# Substitutions in a minibinder against a DUF7674 domain-containing protein

The target is a DUF7674 domain-containing protein from Cytophagales.

Target sequence: MKNEISRNELLNILANRIPEARREFMRMPDQLSVAAILNKLFDITASLISQHKFRVVKRCLLVAEDLLKEGDHDIRTSLKTVYMYRLATLLYKRDAQSEFVHFLLPIGLRTEFHRNTYPDE

Starting binder sequence: NEELKKLFPLLMDLVMLVLRPIKQMLRENAGASKAEQKKKIREIGDQGEEVRAAVAEAVGEGTPEKRELFKYARKQIKKVVKTMLKKVDQ

Predicted starting complex, target first:
Amino acid sequence: MKNEISRNELLNILANRIPEARREFMRMPDQLSVAAILNKLFDITASLISQHKFRVVKRCLLVAEDLLKEGDHDIRTSLKTVYMYRLATLLYKRDAQSEFVHFLLPIGLRTEFHRNTYPDE
Amino acid sequence: NEELKKLFPLLMDLVMLVLRPIKQMLRENAGASKAEQKKKIREIGDQGEEVRAAVAEAVGEGTPEKRELFKYARKQIKKVVKTMLKKVDQ
Repeated sequence: MKNEISRNELLNILANRIPEARREFMRMPDQLSVAAILNKLFDITASLISQHKFRVVKRCLLVAEDLLKEGDHDIRTSLKTVYMYRLATLLYKRDAQSEFVHFLLPIGLRTEFHRNTYPDE
Repeated sequence: NEELKKLFPLLMDLVMLVLRPIKQMLRENAGASKAEQKKKIREIGDQGEEVRAAVAEAVGEGTPEKRELFKYARKQIKKVVKTMLKKVDQ
């Protein structure tokens, strides 16, 4: 099926998949760009990592995985260039938190992380 | 069961992922008090348990075999923490 997730559905999907962040997503203006929304998703993900809330971190990673697979072109591009770029930068430190997050990466996000690390491959 | 064959080594990798940062933390904090070292061991253990719970939520514990496997992983994380706490006391 070619039903891709659109920008118009994005905020509702994020709010439903990450109940702990529902208010933050529902407060965002309807006219925000995909990039702005995915920057917010990253900010929430990074904050949860610093709080060691790995159950909620996993929910963030899983919805990001679904967006990578099922999003329209704008969503897929922004997920790679905004969300995954910032996540790869965060995980570069290789401390305990970063290793736990790396462990939790779904397969699609793990592949994107590898591309950010080894771009010639 | 194919799912259990993949899940068991994943969870054992998680147990080792808890042990490794504890060992690193102890090397980096060799001059810290025993109480501080123990606190950090427990914190890393709690983080590992939260990761175990994240995997359990994502995969589901709908069968007795999965429930036993996740229970075993929880026990192994606690065992690592207990062992490392004892080493600090010695």

All structures and outcomes here are computational predictions, untested by experiment.

## Design 1: p.Leu17Arg

With p.Leu17Arg in helix 1, the binder is predicted to bind worse than the starting design, our first incumbent. Leu17 lies against the target's Glu99, Phe100 and Phe103. Arginine keeps Phe103 and forms a salt bridge and a backbone hydrogen bond with Glu99, but loses Phe100. The polar gains apparently do not repay the lost nonpolar packing.

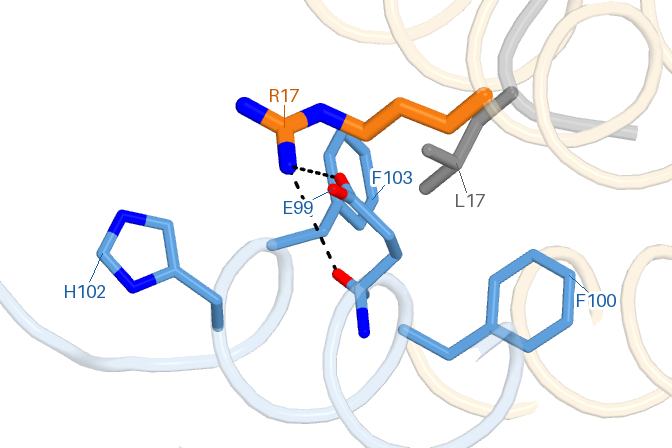
The p.Leu17Arg site, with the old side chain gray, the new one orange, and target Glu99, Phe100, His102 and Phe103 blue. Only one of the repeated predictions is pictured each time, with dashes for its possible hydrogen bonds; the text goes by what most predictions agree on, which may be fewer bonds.

## Design 2: p.Leu17Phe

The substitution p.Leu17Phe makes the modelled interaction far weaker. The ring touches target Phe103 but gives up Glu99 and Phe100. Hydrophobicity alone seems insufficient here, and a rigid ring probably cannot settle where the branched leucine does.

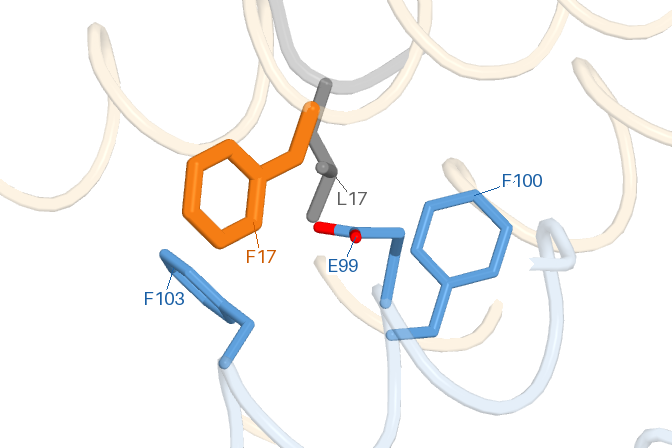
The p.Leu17Phe site with target Glu99, Phe100 and Phe103.

## Design 3: p.Gln47Arg

Computed binding goes down with p.Gln47Arg, in helix 2. Gln47 hydrogen-bonds to target His52 and rests against it, Phe54 and Phe100. Arginine preserves the hydrogen bond but leaves Phe100, and binder Arg20 loses its salt bridge to target Glu99. A charged group may be a poor match for this aromatic patch.

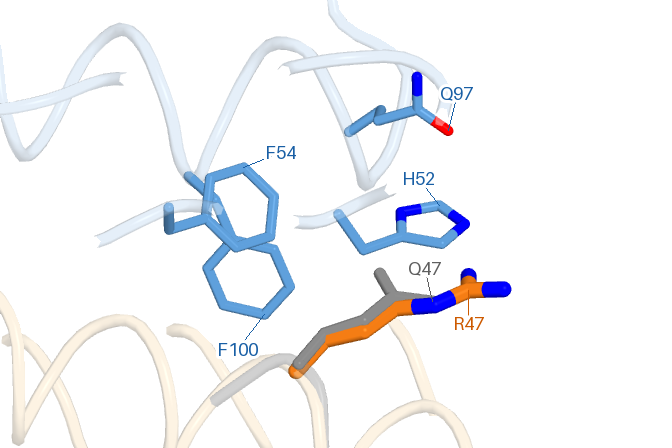
The p.Gln47Arg site with target His52, Phe54, Gln97 and Phe100.

## Design 4: p.Arg42Lys

Introducing p.Arg42Lys in helix 2 leaves computed binding about the same. Neither side chain makes a lasting contact with the target, and the charge is conserved. The incumbent keeps Arg42.

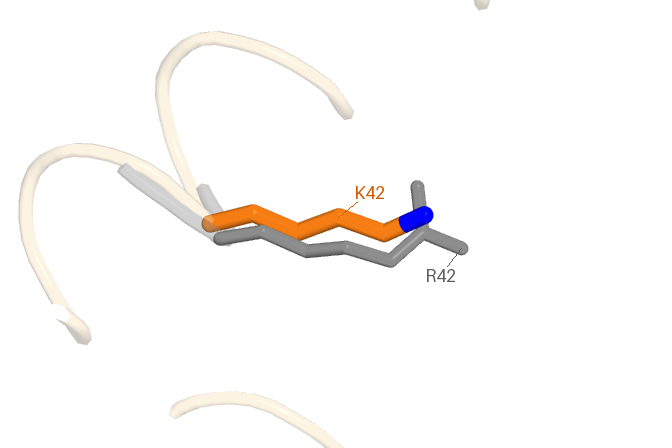
The p.Arg42Lys site, with no target residue near enough to draw.

## Design 5: p.Ala54Trp and p.Glu57Asp

Together, p.Ala54Trp and p.Glu57Asp in helix 2 are strongly disfavored by the calculation. In the incumbent, Ala54 sits against target Arg55 and Lys58, while Glu57 forms salt bridges with target Arg55 and Arg59. The variant cannot be placed reliably, so its contacts are unknown. Crowding by tryptophan and the shorter reach of aspartate are both plausible causes.

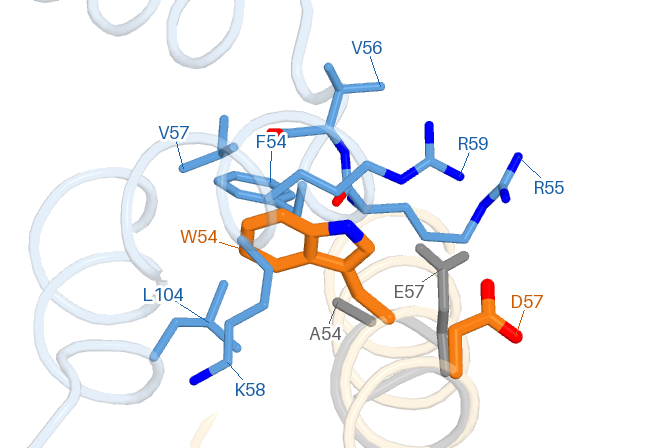
The p.Ala54Trp and p.Glu57Asp variant laid onto the incumbent's pose, near target Phe54, Arg55, Lys58, Arg59 and Leu104.

## Design 6: p.Gln47Thr

The modelled interface deteriorates with p.Gln47Thr. Threonine still meets target Phe54 and Phe100 but loses all contact with His52, presumably because it is too short. Binder Glu50 picks up target Lys53 and a hydrogen bond to the Phe54 backbone, without making up the difference.

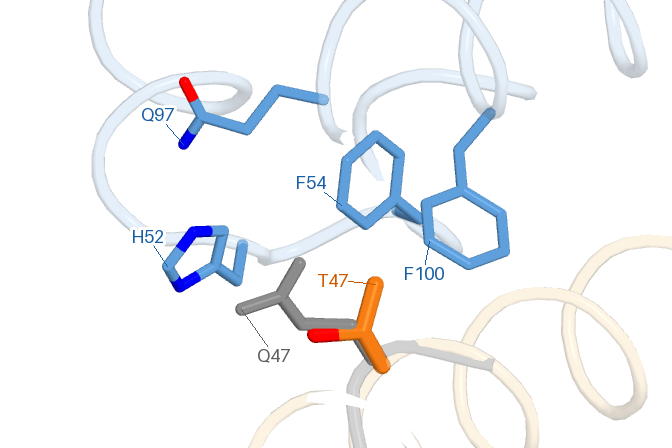
The p.Gln47Thr site with target His52, Phe54, Gln97 and Phe100.

## Design 7: p.Glu50Met

A binder carrying p.Glu50Met in helix 2 is predicted to bind worse. Glu50 lies along target Phe54 and Arg55, holding the latter by a salt bridge and a hydrogen bond to its backbone. Methionine can supply neither and rests against target His52 and Phe54. Binder Ala53 also parts from target Arg55, and binder Ala54 from Lys58, suggesting that the carboxylate helps seat this stretch of helix.

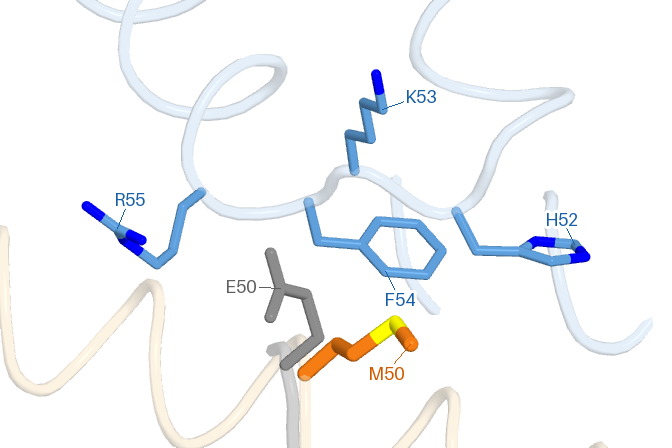
The p.Glu50Met site with target His52, Lys53, Phe54 and Arg55.

## Design 8: p.Leu14Lys and p.Arg20Lys

Computed binding goes down sharply when helix 1 takes p.Leu14Lys and p.Arg20Lys. Leu14 covers target Phe100 and Phe103, whereas Lys14 finds no stable partner. Lys20 only grazes target Glu99, where arginine makes a salt bridge. Binder Leu10 loses Phe103 and binder Leu17 loses Glu99, while binder Gln24 gains a hydrogen bond to the backbone of target Arg94. The helix appears to shift, and either substitution could be responsible.

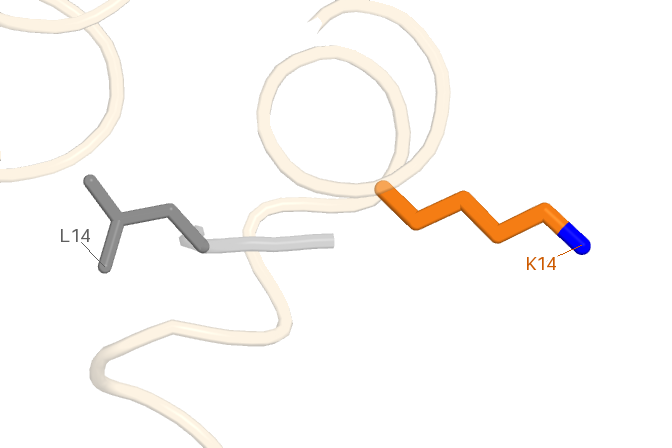
The p.Leu14Lys site, with the old binder laid onto the new pose and no target residue near enough to draw.

## Design 9: p.Ala53Ser

The modelled interaction is essentially unchanged by p.Ala53Ser in helix 2. Both residues touch target Arg55, so there seems to be room for a hydroxyl but no reward for it. The incumbent keeps alanine.

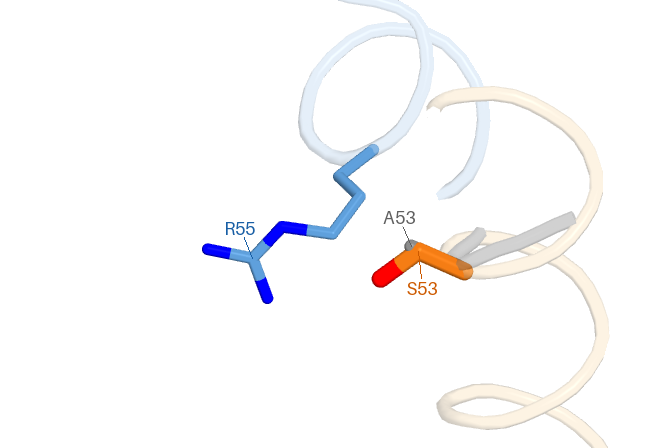
The p.Ala53Ser site with target Arg55.

## Design 10: p.Leu14Val and p.Glu57Asp

Combining p.Leu14Val with p.Glu57Asp weakens the modelled interaction. Val14 retains target Phe103 but not Phe100, and Asp57 pairs with target Arg55 but not Arg59. Binder Val18 also loses Phe100, and new contacts elsewhere, such as binder Ala54 with target Leu104, do not compensate. Both substitutions shorten a side chain while preserving its chemistry, so reach probably matters at one or both sites.

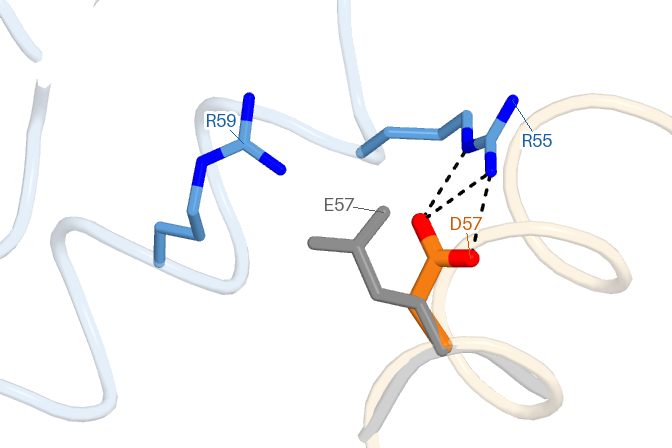
The p.Glu57Asp site with target Arg55 and Arg59.

## Design 11: p.Val18Gly and p.Ala54Met

The calculation strongly disfavors p.Val18Gly with p.Ala54Met. In the incumbent, Val18 in helix 1 touches target Phe100, and Ala54 abuts target Arg55 and Lys58. The variant has no trustworthy binding mode to inspect. Glycine removes a nonpolar side chain and may loosen the helix, while methionine may be too bulky for its site.

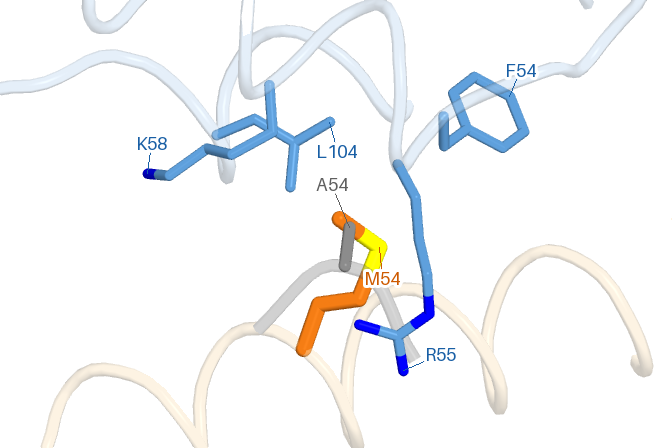
The p.Ala54Met site with target Phe54, Arg55, Lys58 and Leu104.

## Design 12: p.Gln47Met

With p.Gln47Met, the binder is predicted to bind better and becomes the incumbent. Methionine gives up the hydrogen bond to target His52, yet stays against His52, Phe54 and Phe100 and adds Gln97. Binder Ile44 now meets Phe100 too. Since arginine here loses Phe100 and threonine loses His52, what seems to count is a flexible, uncharged chain that spans both.

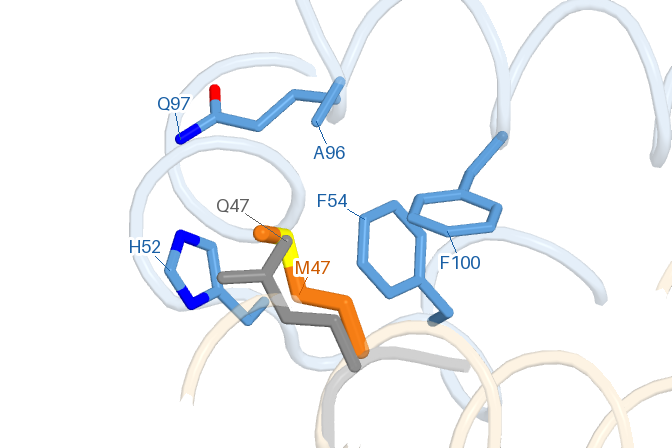
The p.Gln47Met site with target His52, Phe54, Ala96, Gln97 and Phe100.

## Design 13: p.Leu17Ile and p.Ala54Met

On the Met47 incumbent, p.Leu17Ile and p.Ala54Met make the modelled interface deteriorate markedly. Ile17 keeps leucine's partners, and Met54 adds target Phe54 and Leu104. However, binder Glu50 and Ala53 no longer lie against target Arg55, and Glu50 loses its hydrogen bond to that backbone, although binder Glu57 gains a salt bridge to Arg55. Methionine may wedge helix 2 out of position, but a cost from the β-branched isoleucine cannot be excluded.

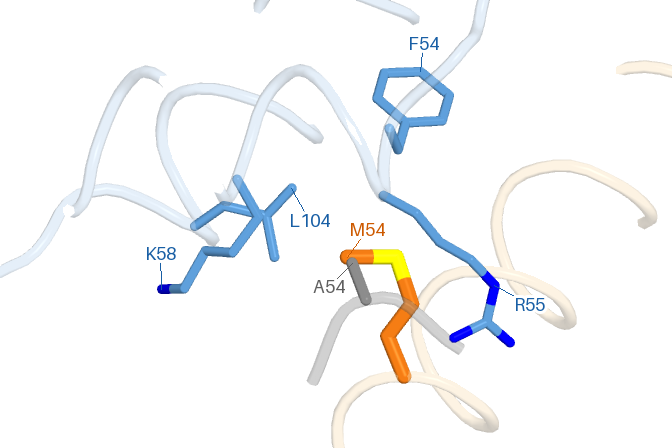
The p.Ala54Met site among target Phe54, Arg55, Lys58 and Leu104.

## Design 14: p.Ile44Val and p.Glu50Val

The helix 2 pair p.Ile44Val and p.Glu50Val sends computed binding far down. In the incumbent, Ile44 touches target Phe100, while Glu50 runs along target Lys53, Phe54 and Arg55 and hydrogen-bonds to the Arg55 backbone. The variant's placement is too uncertain to interpret. Loss of the carboxylate is a reasonable suspect given p.Glu50Met, though this pair does not isolate it.

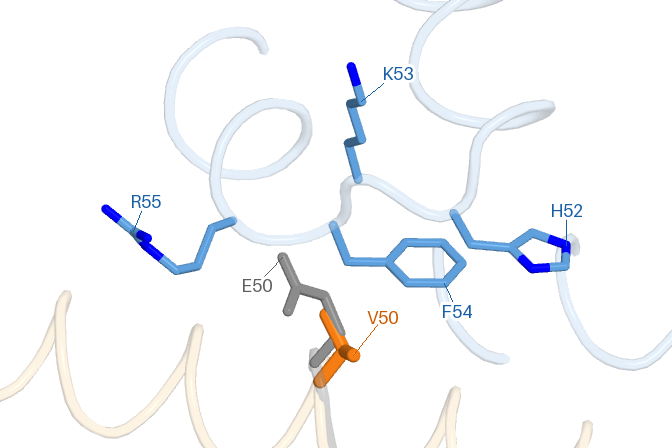
The p.Glu50Val site with target His52, Lys53, Phe54 and Arg55.

## Design 15: p.Gln24Arg

Predicted binding holds roughly level with p.Gln24Arg in helix 1. Gln24 has no persistent target partner, and arginine forms a salt bridge with target Glu99. An ion pair at the rim may be worth little because water competes for both charges. The substitution is not carried forward.

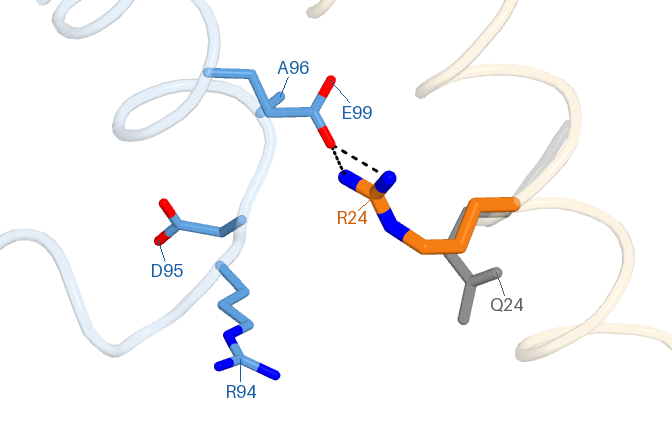
The p.Gln24Arg site with target Arg94, Asp95, Ala96 and Glu99.

## Design 16: p.Ile44Val and p.Ala58Leu

The modelled interaction gets weaker with p.Ile44Val and p.Ala58Leu. Val44 still reaches target Phe100. Farther along helix 2, Ala58 nestles against target Lys58, whereas leucine merely brushes Lys58 and Leu62. The larger residue may fit poorly, though the smaller valine could also contribute.

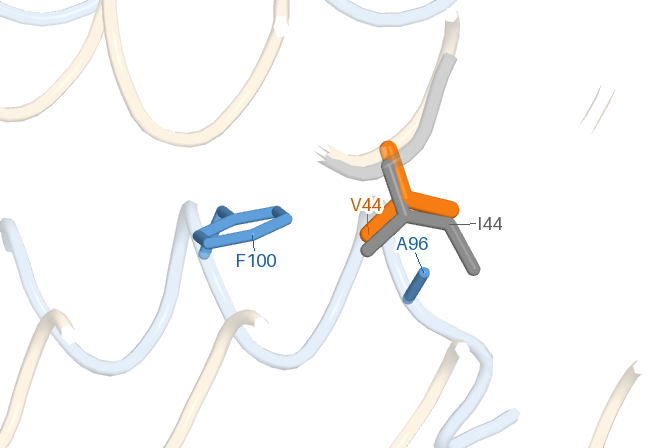
The p.Ile44Val site with target Ala96 and Phe100.

## Design 17: p.Met16Ala and p.Pro21Leu

The helix 1 pair p.Met16Ala and p.Pro21Leu is favored by the calculation, and both substitutions are kept. Neither residue at position 16 consistently touches the target. Pro21 meets only target Ala96, while leucine extends to Glu99 and Phe100 as well. Replacing proline also restores a backbone NH for helical hydrogen bonding. The contacts suggest a role for Leu21, but neither substitution is tested alone.

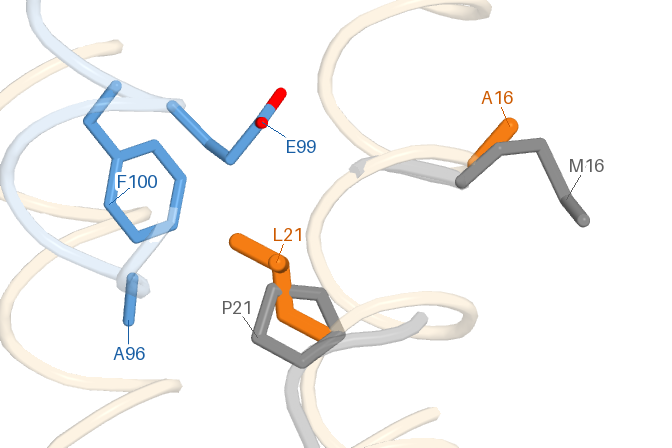
The p.Pro21Leu and p.Met16Ala sites with target Ala96, Glu99 and Phe100.

## The final design: p.Met16Ala, p.Pro21Leu and p.Gln47Met

Design 17 is the best overall, carrying p.Met16Ala, p.Pro21Leu and p.Gln47Met. It is predicted to bind far better than the starting design, and its interface is modelled with confidence.

Final binder sequence: NEELKKLFPLLMDLVALVLRLIKQMLRENAGASKAEQKKKIREIGDMGEEVRAAVAEAVGEGTPEKRELFKYARKQIKKVVKTMLKKVDQ

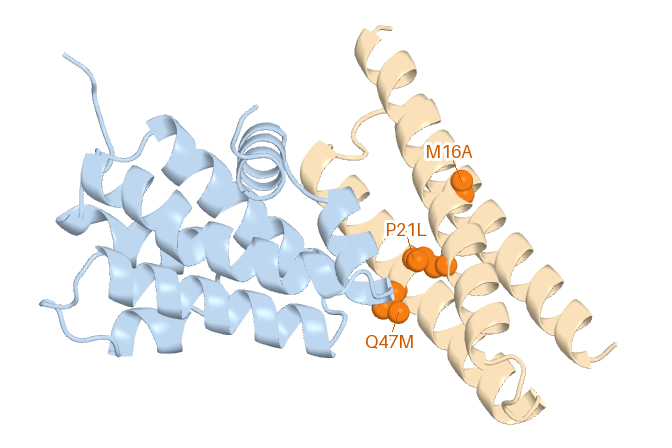
The final complex, with the target pale blue, the binder pale orange and the side chains that differ from the start as orange spheres.

## What this target wants from a binder

The predictions favor aliphatic side chains over the target's aromatic patch of Phe54, Phe100 and Phe103. The binder supplies Leu10, Leu14, Leu17, Val18 and Leu21 from helix 1, and Ile44, Met47 and Val51 from helix 2. At position 47, methionine spanning target His52 and Phe100 is preferred to every polar residue tried.

Beside that patch, the predictions favor glutamates at binder positions 50 and 57, the first holding target Arg55 by side chain and backbone, the second reaching Arg55 and Arg59. Binder Arg20 pairs with target Glu99, while another arginine at position 24 adds no clear benefit. Binder positions 53, 54 and 58 appear suited to small residues, with serine tolerated at 53.

The clearest things to avoid in the binder are arginine or phenylalanine at 17, arginine or threonine at 47, and methionine at 50. Bulk at 54 or 58, lysine at 14 or 20, and shorter side chains at 14, 18, 44 or 57 also accompany weaker predicted binding, though that evidence comes only from paired substitutions.